# Mutating a minibinder against a Perkinsela endonuclease/exonuclease/phosphatase

The target is an endonuclease/exonuclease/phosphatase from Perkinsela sp. CCAP 1560/4, possibly a single domain of it: MRLLIHVSNVLGFSPGKKISLLHKAKMLALDVVLLQELHVTEDEASRLAIPGFHCFAVARDAKGGGVAVLVRDALQCSLTSQSVSEVVEHTTVCVKVGGELYFTSAYFPCGHKVSAAALSRLSQDNRRTNIIGADTNCHHEDWDRYVAPNPGWTYVSASTRRIRS

The starting design was a 90-residue minibinder: EEEFEEAFEEFLEEFLEAFEELLEEEEENEDEPVIVIPLSPLIKEFTPEFDYDEETGKLTLISATATDASGSESLSISGGKRNWSLTRSR

A model of the two together, with the target as the first chain:
């Protein structure tokens, strides 16, 4: 089956940007949307509603941050985990499409390095494919390639690119 | 615009390389891969399209599009692992 994923740093999820996202979702037939920098209050995140999507969002306040996962309403999904801390904000949703796929939207505030521990917390079940849309606002060399606690867990780091042949 | 194209090509090269590494390791490991899509100051939107095999649980990248910070330029790839074609649009 086809899966179309959209990852976007919205830098304030205003009513106009919600309308624009809804248009894009319809024209492209988006299945899952991973959003960062909503800039909404905790209450606004808990009430986030986008027609045609299941919405899972967390935020601390409207001054910065805020992340969401939107899943097309025809897909079965459930919330797996959420967090808001000074080093990472995340929400993770399990989507059932034959098997189970895990989608995470994450935001790493400026001035914090992305650590193996933070990435490990975002990948709660390495026996299933995990897709993490992230906004780091960090220098790309702050990303390192890590080996997860479980064999075969790997992620991409821009700071550790290897020459392939 | 030139900075955006260079950033996208670098991001894409690492993204596709990670897919190649995951495919090679998967035959020896029981765990599934973790795919990380890191947005940056130059790349504010990224839209990968996958084919998902429900029987095997495998994702195959079909195409991807990135949009710059201003939203005025997009770069896309399509065509598959050996013959990825880069397309610029507005």
């Amino acid at each position: 089956m086809r899966l179309l994923i959209h990852v976007s740093n919205v830098l304030g999820f205003s009513p106009g940007k919600k309308i624009s996202l809804l248009h894009k979702a319809k024209m492209l037939a988006l299945d899952v949307v991973l959003l960062q920098e909503l800039h909404v209050t905790e209450d606004e995140a808990s009430r986030l509603a986008i027609p045609g999507f299941h919405c899972f969002a967390v935020a601390r306040d409207a001054k910065g941050g805020g992340v969401a996962v939107l899943v097309r309403d025809a897909l079965q999904c459930s919330l797996t985990s959420q967090s808001v801390s000074e080093v990472v904000e995340h929400t993770t949703v399990c989507v059932k499409v034959g098997g189970e796929l895990y989608f995470t939207s994450a935001y790493f505030p400026c001035g914090h390095k992305v650590s193996a521990a933070a990435l490990s917390r975002l990948s709660q079940d390495n026996r299933r494919t995990n897709i993490i849309g992230a906004d780091t606002n960090c220098h790309h060399e702050d990303w390192d390639r890590y080996v997860a606690p479980n064999p075969g867990w790997t992620y991409v780091s821009a700071s550790t690119r290897r020459i392939r042949s | 615009e030139e900075e955006f194209e260079e950033a996208f090509e670098e991001f894409l090269e690492e993204f596709l390389e990670a897919f190649e590494e995951l495919l090679e390791e998967e035959e020896e490991n029981e765990d599934e891969p973790v795919i990380v899509i890191p947005l940056s100051p130059l790349i504010k939107e990224f839209t990968p399209e996958f084919d998902y095999d429900e029987e095997t649980g495998k994702l195959t990248l079909i195409s991807a599009t990135a949009t710059d910070a201003s939203g005025s330029e997009s770069l896309s790839i399509s065509g598959g692992k050996r013959n990825w074609s880069l397309t610029r649009s507005r």

The site centered on two target strands, Met1 to Asn9 and Thr129 to Asp135. The binder's first strand (residues 33 to 39) paired with the latter through backbone hydrogen bonds, and its second (44 to 52) with the former. Its first helix lay against target Thr154, Val156 and Arg161.

Every structure and binding outcome here was computed, not measured. Each mutant was compared with the parent sequence, meaning the best design up to that point.

## 1. Glu32→Asp/Val34→Phe

Binder Glu32, in a loop, made a backbone hydrogen bond with target Asn126 and lay against Arg127 and Arg128. Val34 touched target Asn130, Ile132 and Trp153.

The mutant scored level with the parent sequence, which was kept. Asp32 bonded to the backbone of target Arg127 instead, and Phe34 traded target Trp153 for Leu119. Gains and losses may have canceled.

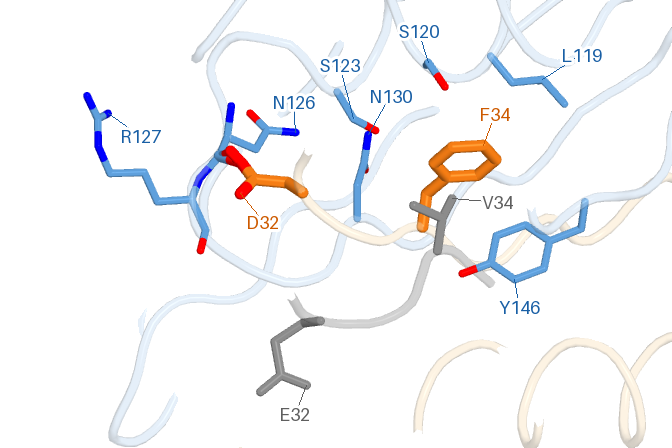
Val34→Phe and Glu32→Asp near target Leu119, Asn126, Arg127 and Asn130, with old side chains gray, new ones orange and target residues blue. Throughout, dashed lines are the polar contacts of just the one model drawn; the text counts only contacts that most of the models share.

## 2. Leu39→Pro/Tyr52→Phe/Thr65→Pro

Binder Leu39 covered target Val7, Ser8 and Asn9 and paired with the backbone of Ala134. Tyr52 nestled among target Met1, Leu3, Val97 and Leu101 and hydrogen-bonded to the Gly99 backbone. Thr65, in the third strand, had no lasting contact.

This combination was computed to be highly unfavorable, yielded no reliable complex and was discarded. Proline lacks a backbone NH, so either proline could have disrupted a strand. Phenylalanine also lacks tyrosine's hydroxyl, and these effects could not be separated.

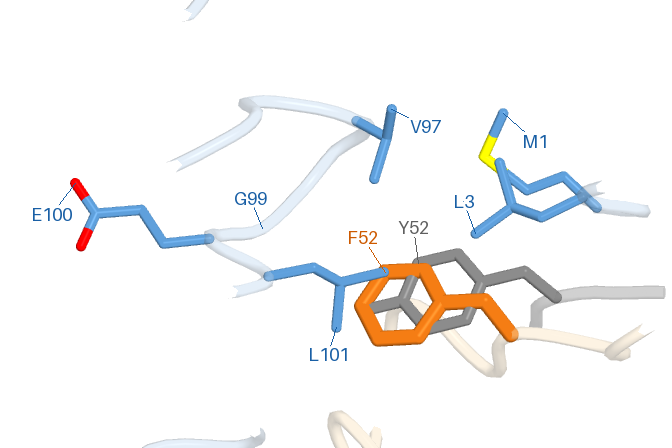
Tyr52→Phe among target Met1, Leu3, Val97, Gly99 and Leu101.

## 3. Glu32→Lys/Glu45→Asn/Glu49→Asp

Binder Glu32 lay along target Asn126 to Arg128. In the second strand, Glu45 touched target His6, hydrogen-bonded to Ser8 and formed a salt bridge with Lys24. Glu49 bridged to target Arg2 and touched Leu4.

Predicted binding hardly moved, and the parent sequence stayed. In a shifted pose, Lys32 preserved the loop contacts despite its reversed charge, and Asp49 still reached target Arg2. Asn45 gave up the bridge to target Lys24, suggesting that it was dispensable.

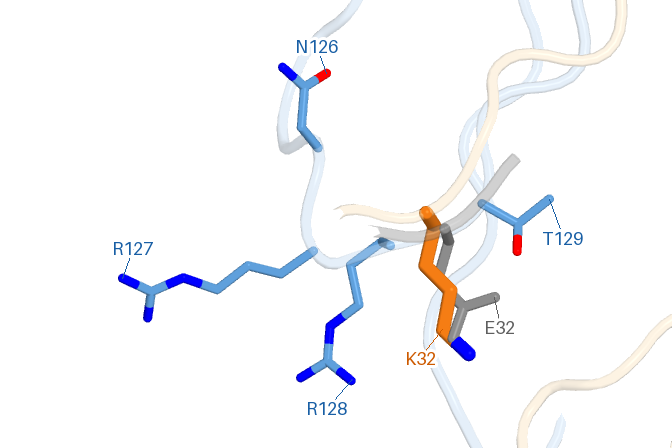
Glu32→Lys beside target Asn126, Arg127 and Arg128.

## 4. Ile35→Met/Glu45→Asp/Glu49→Leu

Binder Ile35 paired with the backbone of target Asn130 and Ile132 and rested on Ile131. Glu45 and Glu49 formed salt bridges with target Lys24 and Arg2, respectively.

The mutations were computed to be neutral and were not adopted. Met35 retained the pairing but left target Ile131, while Asp45 still reached Lys24. Leu49 could not form a salt bridge, but binder Asp51 picked up target Arg2, perhaps compensating.

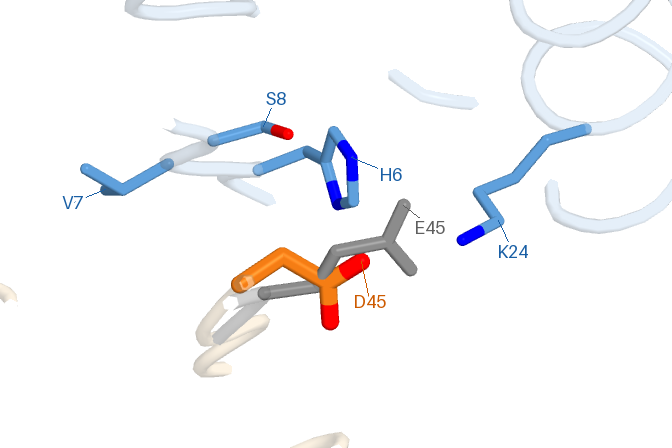
Glu45→Asp near target His6, Ser8 and Lys24.

## 5. Glu32→Trp/Val36→Tyr/Leu59→Asp

Binder Glu32 bordered target Arg127 and Arg128, and Val36 sat against target Ile132, Trp143 and Tyr155. Leu59, from the third strand, touched target Ile131.

The mutant severely underperformed in silico and was dropped, with no dependable placement on the target. Tyrosine may have crowded valine's space, or aspartate may have put a charge into a nonpolar contact. A contribution from Trp32 could not be excluded.

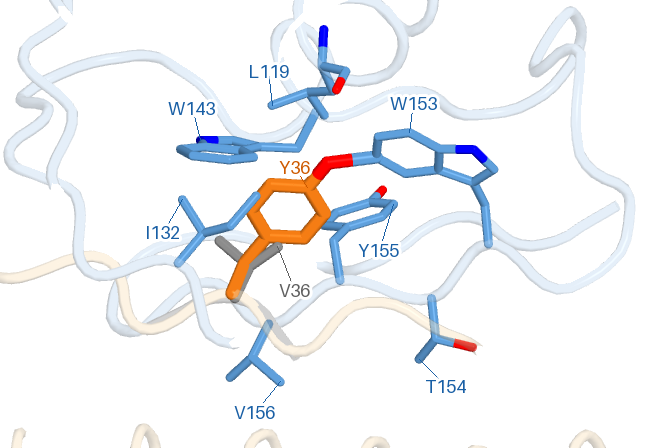
Val36→Tyr near target Ile132, Trp143 and Tyr155.

## 6. Glu25→Gln/Glu45→Arg

Binder Glu25, in the first helix, hydrogen-bonded to target Thr154. Glu45 engaged target His6, Ser8 and Lys24.

The pair made little difference in silico, so the parent sequence stood. Gln25 had no persistent partner. Arg45 still lay on target His6 and Ser8, but brought a like charge close to Lys24. Tolerance of this reversal again suggested that the salt bridge contributed little.

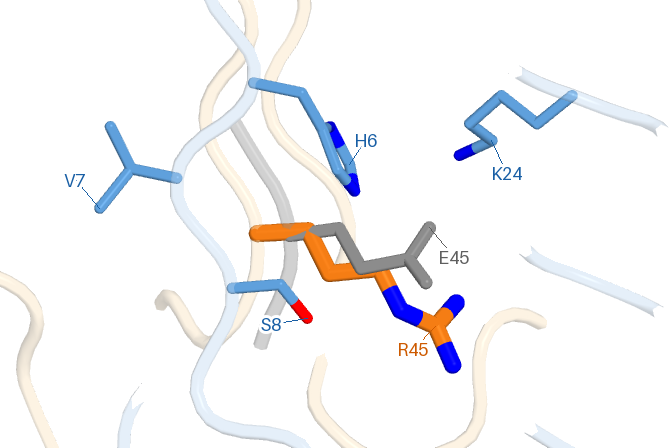
Glu45→Arg beside target His6, Ser8 and Lys24.

## 7. Glu25→Lys/Glu32→Lys/Leu39→Thr

Binder Glu25 bonded to target Thr154, and Glu32 followed the target loop at Asn126. Leu39 covered target Val7 to Asn9 at the end of the binder's first strand.

This mutant scored about the same as the parent sequence and did not replace it. Lys25 only grazed target Pro151, and Lys32 kept the old contacts. Thr39 lost target Asn9 but hydrogen-bonded to Gln36 and stayed paired with Ala134, plausibly an even exchange.

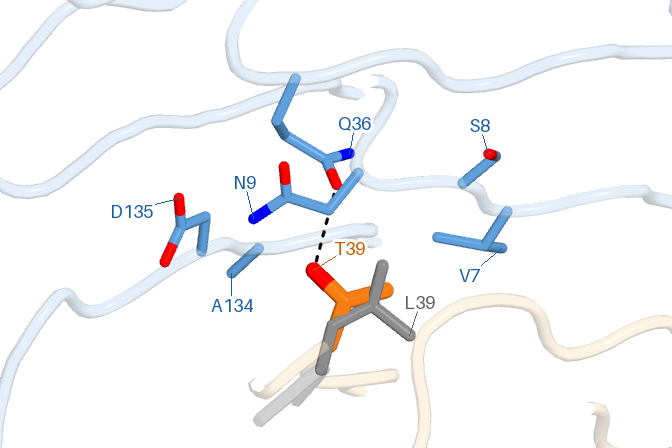
Leu39→Thr near target Val7, Ser8, Gln36 and Ala134.

## 8. Glu32→Leu/Phe46→Leu

Binder Glu32 met target Asn126, Arg127 and Arg128. Phe46, in the second strand, contributed only backbone pairing with target Val7.

The mutations were predicted to boost binding, and both entered the parent sequence. Leu32 added contact with target Thr129, while Leu46 preserved the pairing. As the pose shifted, binder Ile37 reached target Ile131 and the backbone of binder Gly57 bonded to target Thr129. Closer packing there may explain the gain, though neither mutation was tested alone.

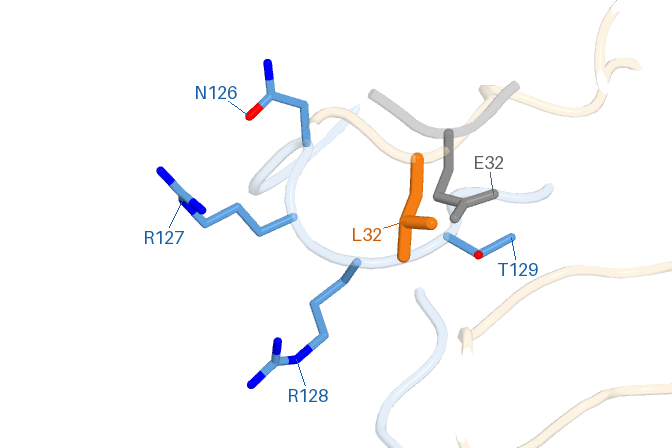
Glu32→Leu beside target Asn126, Arg127, Arg128 and Thr129.

## 9. Phe19→Leu/Pro33→Ile/Leu42→Glu

Binder Pro33, opening the first strand, now only brushed target Thr129, Asn130 and Ser157. Helical Phe19 and loop residue Leu42 had no consistent target contacts.

The mutant outperformed the parent sequence in silico and succeeded it. Ile33 rested on target Thr129 and made backbone hydrogen bonds with Arg128 and Asn130. Glu42 bonded to target His139, while Leu19 remained out of contact. The pose shifted, taking binder Leu32 from target Asn126 and Arg127 toward Ser123. Freeing a backbone NH at position 33 plausibly extended the strand pairing, although Glu42 may also have helped.

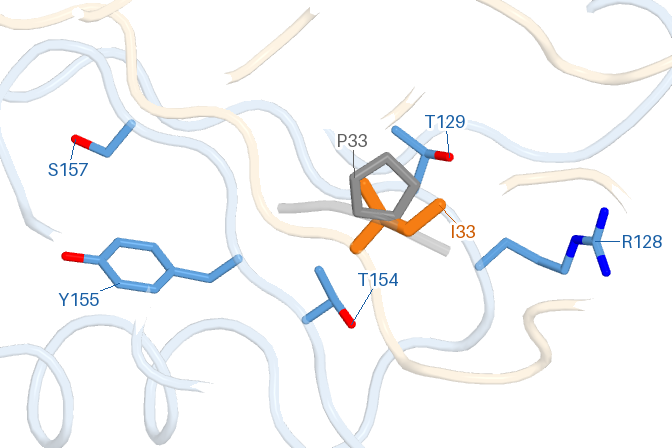
Pro33→Ile near target Arg128, Thr129 and Ser157.

## 10. Glu25→His/Leu39→Met

Binder Glu25 no longer had a stable partner. Leu39 touched target Val7, Ser8, Asn9 and Asp135 and paired with Ala134.

These mutations were predicted to diminish binding and were rejected. His25 just skimmed target Thr154. Met39 kept the pairing and leaned on target Ala134 but lost Asn9, and binder Pro41 left target Asn137. Flexible methionine may have fitted less well. Losing Asn9 was an insufficient explanation, since Thr39 had lost it too.

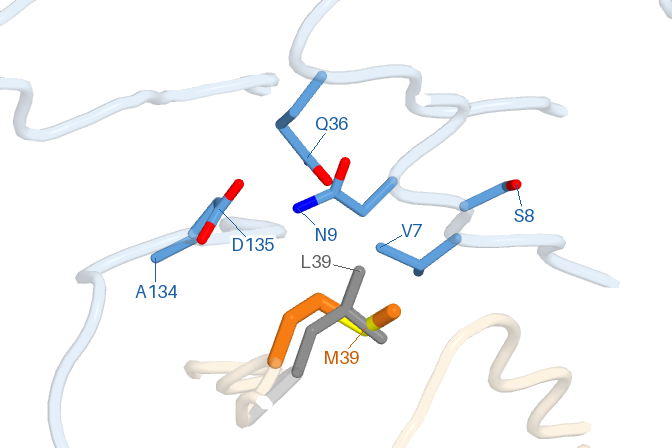
Leu39→Met near target Val7, Ser8, Asn9, Ala134 and Asp135.

## 11. Glu45→Tyr/Phe50→Gln

Binder Glu45 contacted target His6, Ser8 and Lys24. Phe50 paired with the backbone of target Leu3, its side chain against Ile5.

The mutant scored far below the parent sequence and was set aside, with no trustworthy binding mode. Because position 45 had accepted Asn, Asp and Arg, replacing hydrophobic Phe50 with polar glutamine was the likelier cause. A poor fit of the tyrosine ring remained possible.

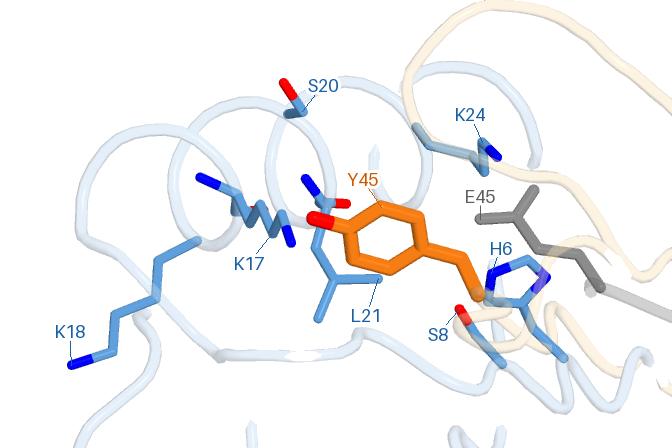
Glu45→Tyr near target His6, Ser8 and Lys24, with the mutant laid onto the parent sequence's pose.

## 12. Glu28→Asp/Asn29→Asp/Pro48→Leu

Binder loop residues Glu28 and Asn29 had no sustained target contact. Pro48, midway along the second strand, touched target Ile5 and paired with its backbone.

The set was computed to be favorable and became the new parent sequence. Neither aspartate engaged the target, and in a shifted pose Leu48 kept only the backbone pairing. The contacts did not explain the gain, but removing proline may have made the strand more regular.

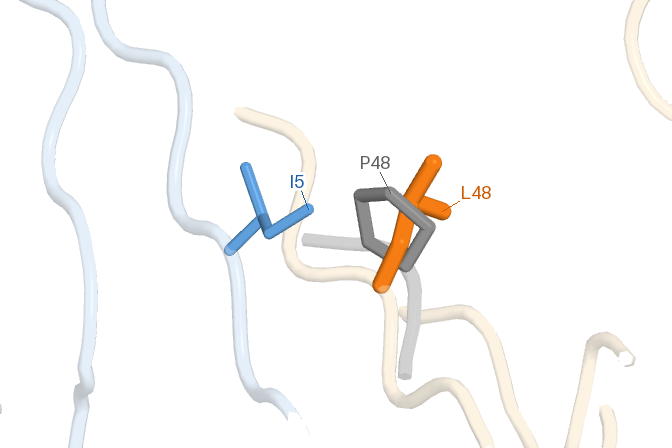
Pro48→Leu beside target Ile5.

## 13. Leu32→Glu/Ile33→Pro/Leu48→Pro

These mutations restored starting residues. Binder Leu32 had touched target Ser123, Ile33 had contacted target Thr129 and paired with Asn130, and Leu48 had paired with target Ile5.

The mutant underperformed in silico, so the parent sequence was retained. The pose moved, Glu32 regained target Asn126 to Arg128, and Pro48 again touched target Ile5. Pro33, however, lost its hold on the target. This supported keeping the pairing strands free of these prolines, without isolating either.

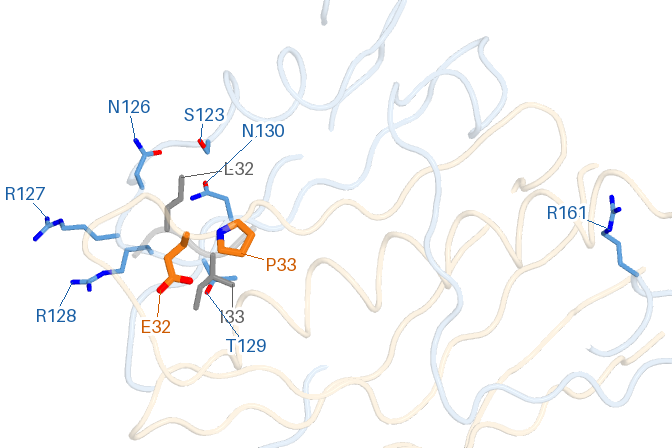
Leu32→Glu and Ile33→Pro near target Ser123, Asn126, Arg128, Thr129 and Asn130.

## 14. Val34→Ile/Leu46→Thr/Leu48→Phe

Binder Val34 rested on target Ile132. Leu46 and Leu48 paired with the backbone of target Val7 and Ile5, respectively.

The combination was computed to be unfavorable and went no further. Ile34 gained target Ser123, Trp153 and Thr154, and Thr46 and Phe48 stayed paired. But the pose shifted, separating binder Ile37 from target Ile131 and breaking binder Glu14's hydrogen bond to target His140. Those losses may have outweighed the new contacts.

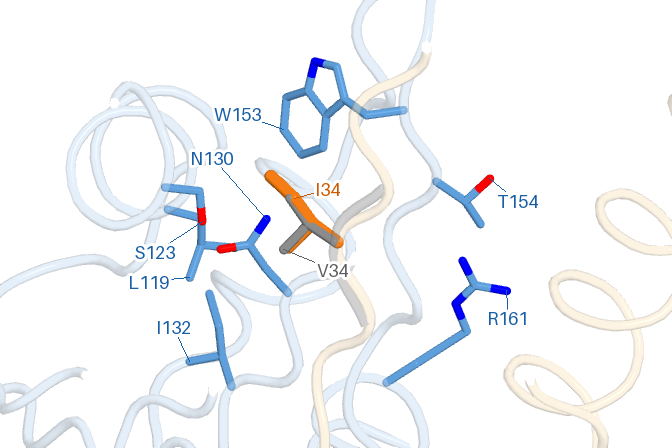
Val34→Ile near target Ser123, Ile132, Trp153 and Thr154.

## 15. Leu19→Phe/Pro38→Glu/Lys44→Leu

Binder Leu19 had no regular target contact, Pro38 lay against target Trp143, and Lys44 paired with the backbone of target Asn9.

This mutant scored below the parent sequence and was not kept. Phe19 stayed out of contact and Leu44 stayed paired. Glu38 hydrogen-bonded to target Thr136, but left Trp143 and approached the like-charged Asp135, probably a poor trade. Binder Ile37 and Glu14 also lost target Ile131 and the His140 bond, respectively.

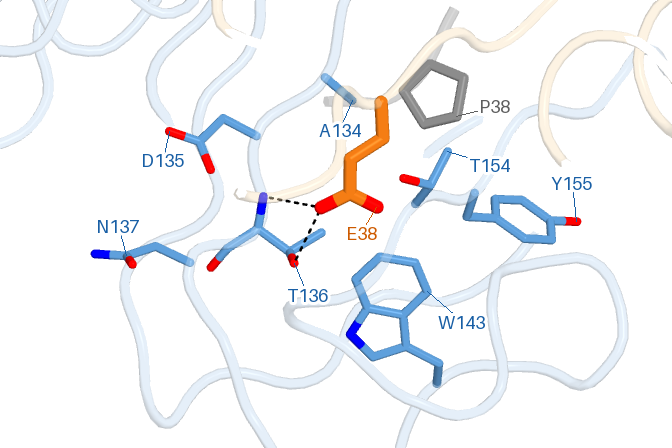
Pro38→Glu near target Asp135, Thr136 and Trp143.

## 16. Thr67→Ile/Ser76→Thr

Binder Thr67 and Ser76, in the third and fourth strands, made no steady contact with the target.

Predicted binding was essentially unchanged, and the parent sequence remained. Despite a shift in pose, Ile67 merely brushed target Lys24 and Thr76 found no partner, so both positions seemed peripheral.

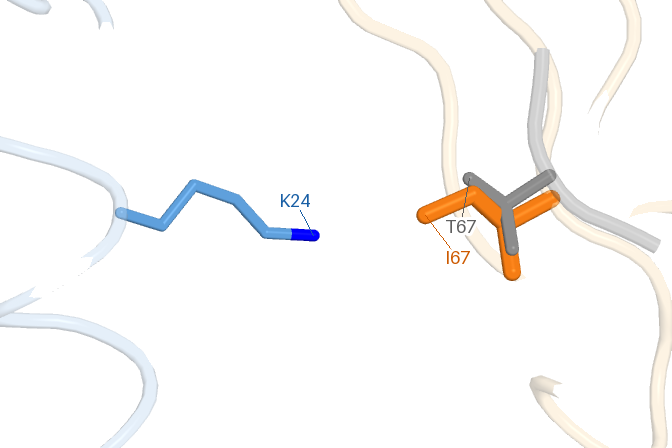
Thr67→Ile near target Lys24.

## The final design and what this target wants

The best design was mutant 12, which also carried the mutations of mutants 8 and 9. It scored far above the starting design, with a confidently predicted interface.

Final sequence: EEEFEEAFEEFLEEFLEALEELLEEEEDDEDLIVIVIPLSPEIKELTLEFDYDEETGKLTLISATATDASGSESLSISGGKRNWSLTRSR

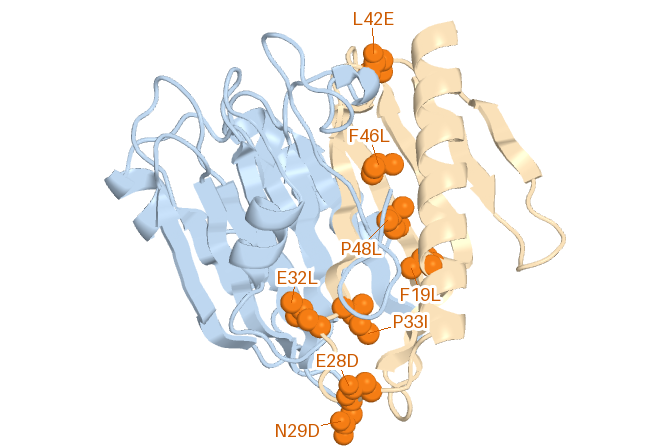
The final complex, with the target pale blue, the binder pale orange and side chains that differ from the start as orange spheres.

The predictions favored continuous backbone pairing of binder residues 33 to 39 with target Asn130 to Ala134, and of binder residues 44 to 52 with target Met1 to Asn9. Ile33 and Leu48 were preferred to proline, and the leucines at 32 and 46 arrived together in a favorable step.

The modelled interface relied on nonpolar binder side chains: Val34 on target Ile132, Val36 on target Leu119, and Ile35, Ile37 and Leu59 around target Ile131. Binder Pro38 met target Trp143, Leu39 covered target Val7 to Asn9, Phe50 lay on target Ile5, and Tyr52 sat among target Met1, Val97 and Leu101. Salt bridges from binder positions 45 and 49 appeared negotiable.

The predictions argued against new prolines in the binder's strands, polar residues at 50 or 59, a large ring at 36, methionine at 39 and an acid at 38 beside target Asp135. Each of these warnings was inferred from mutations made in combination.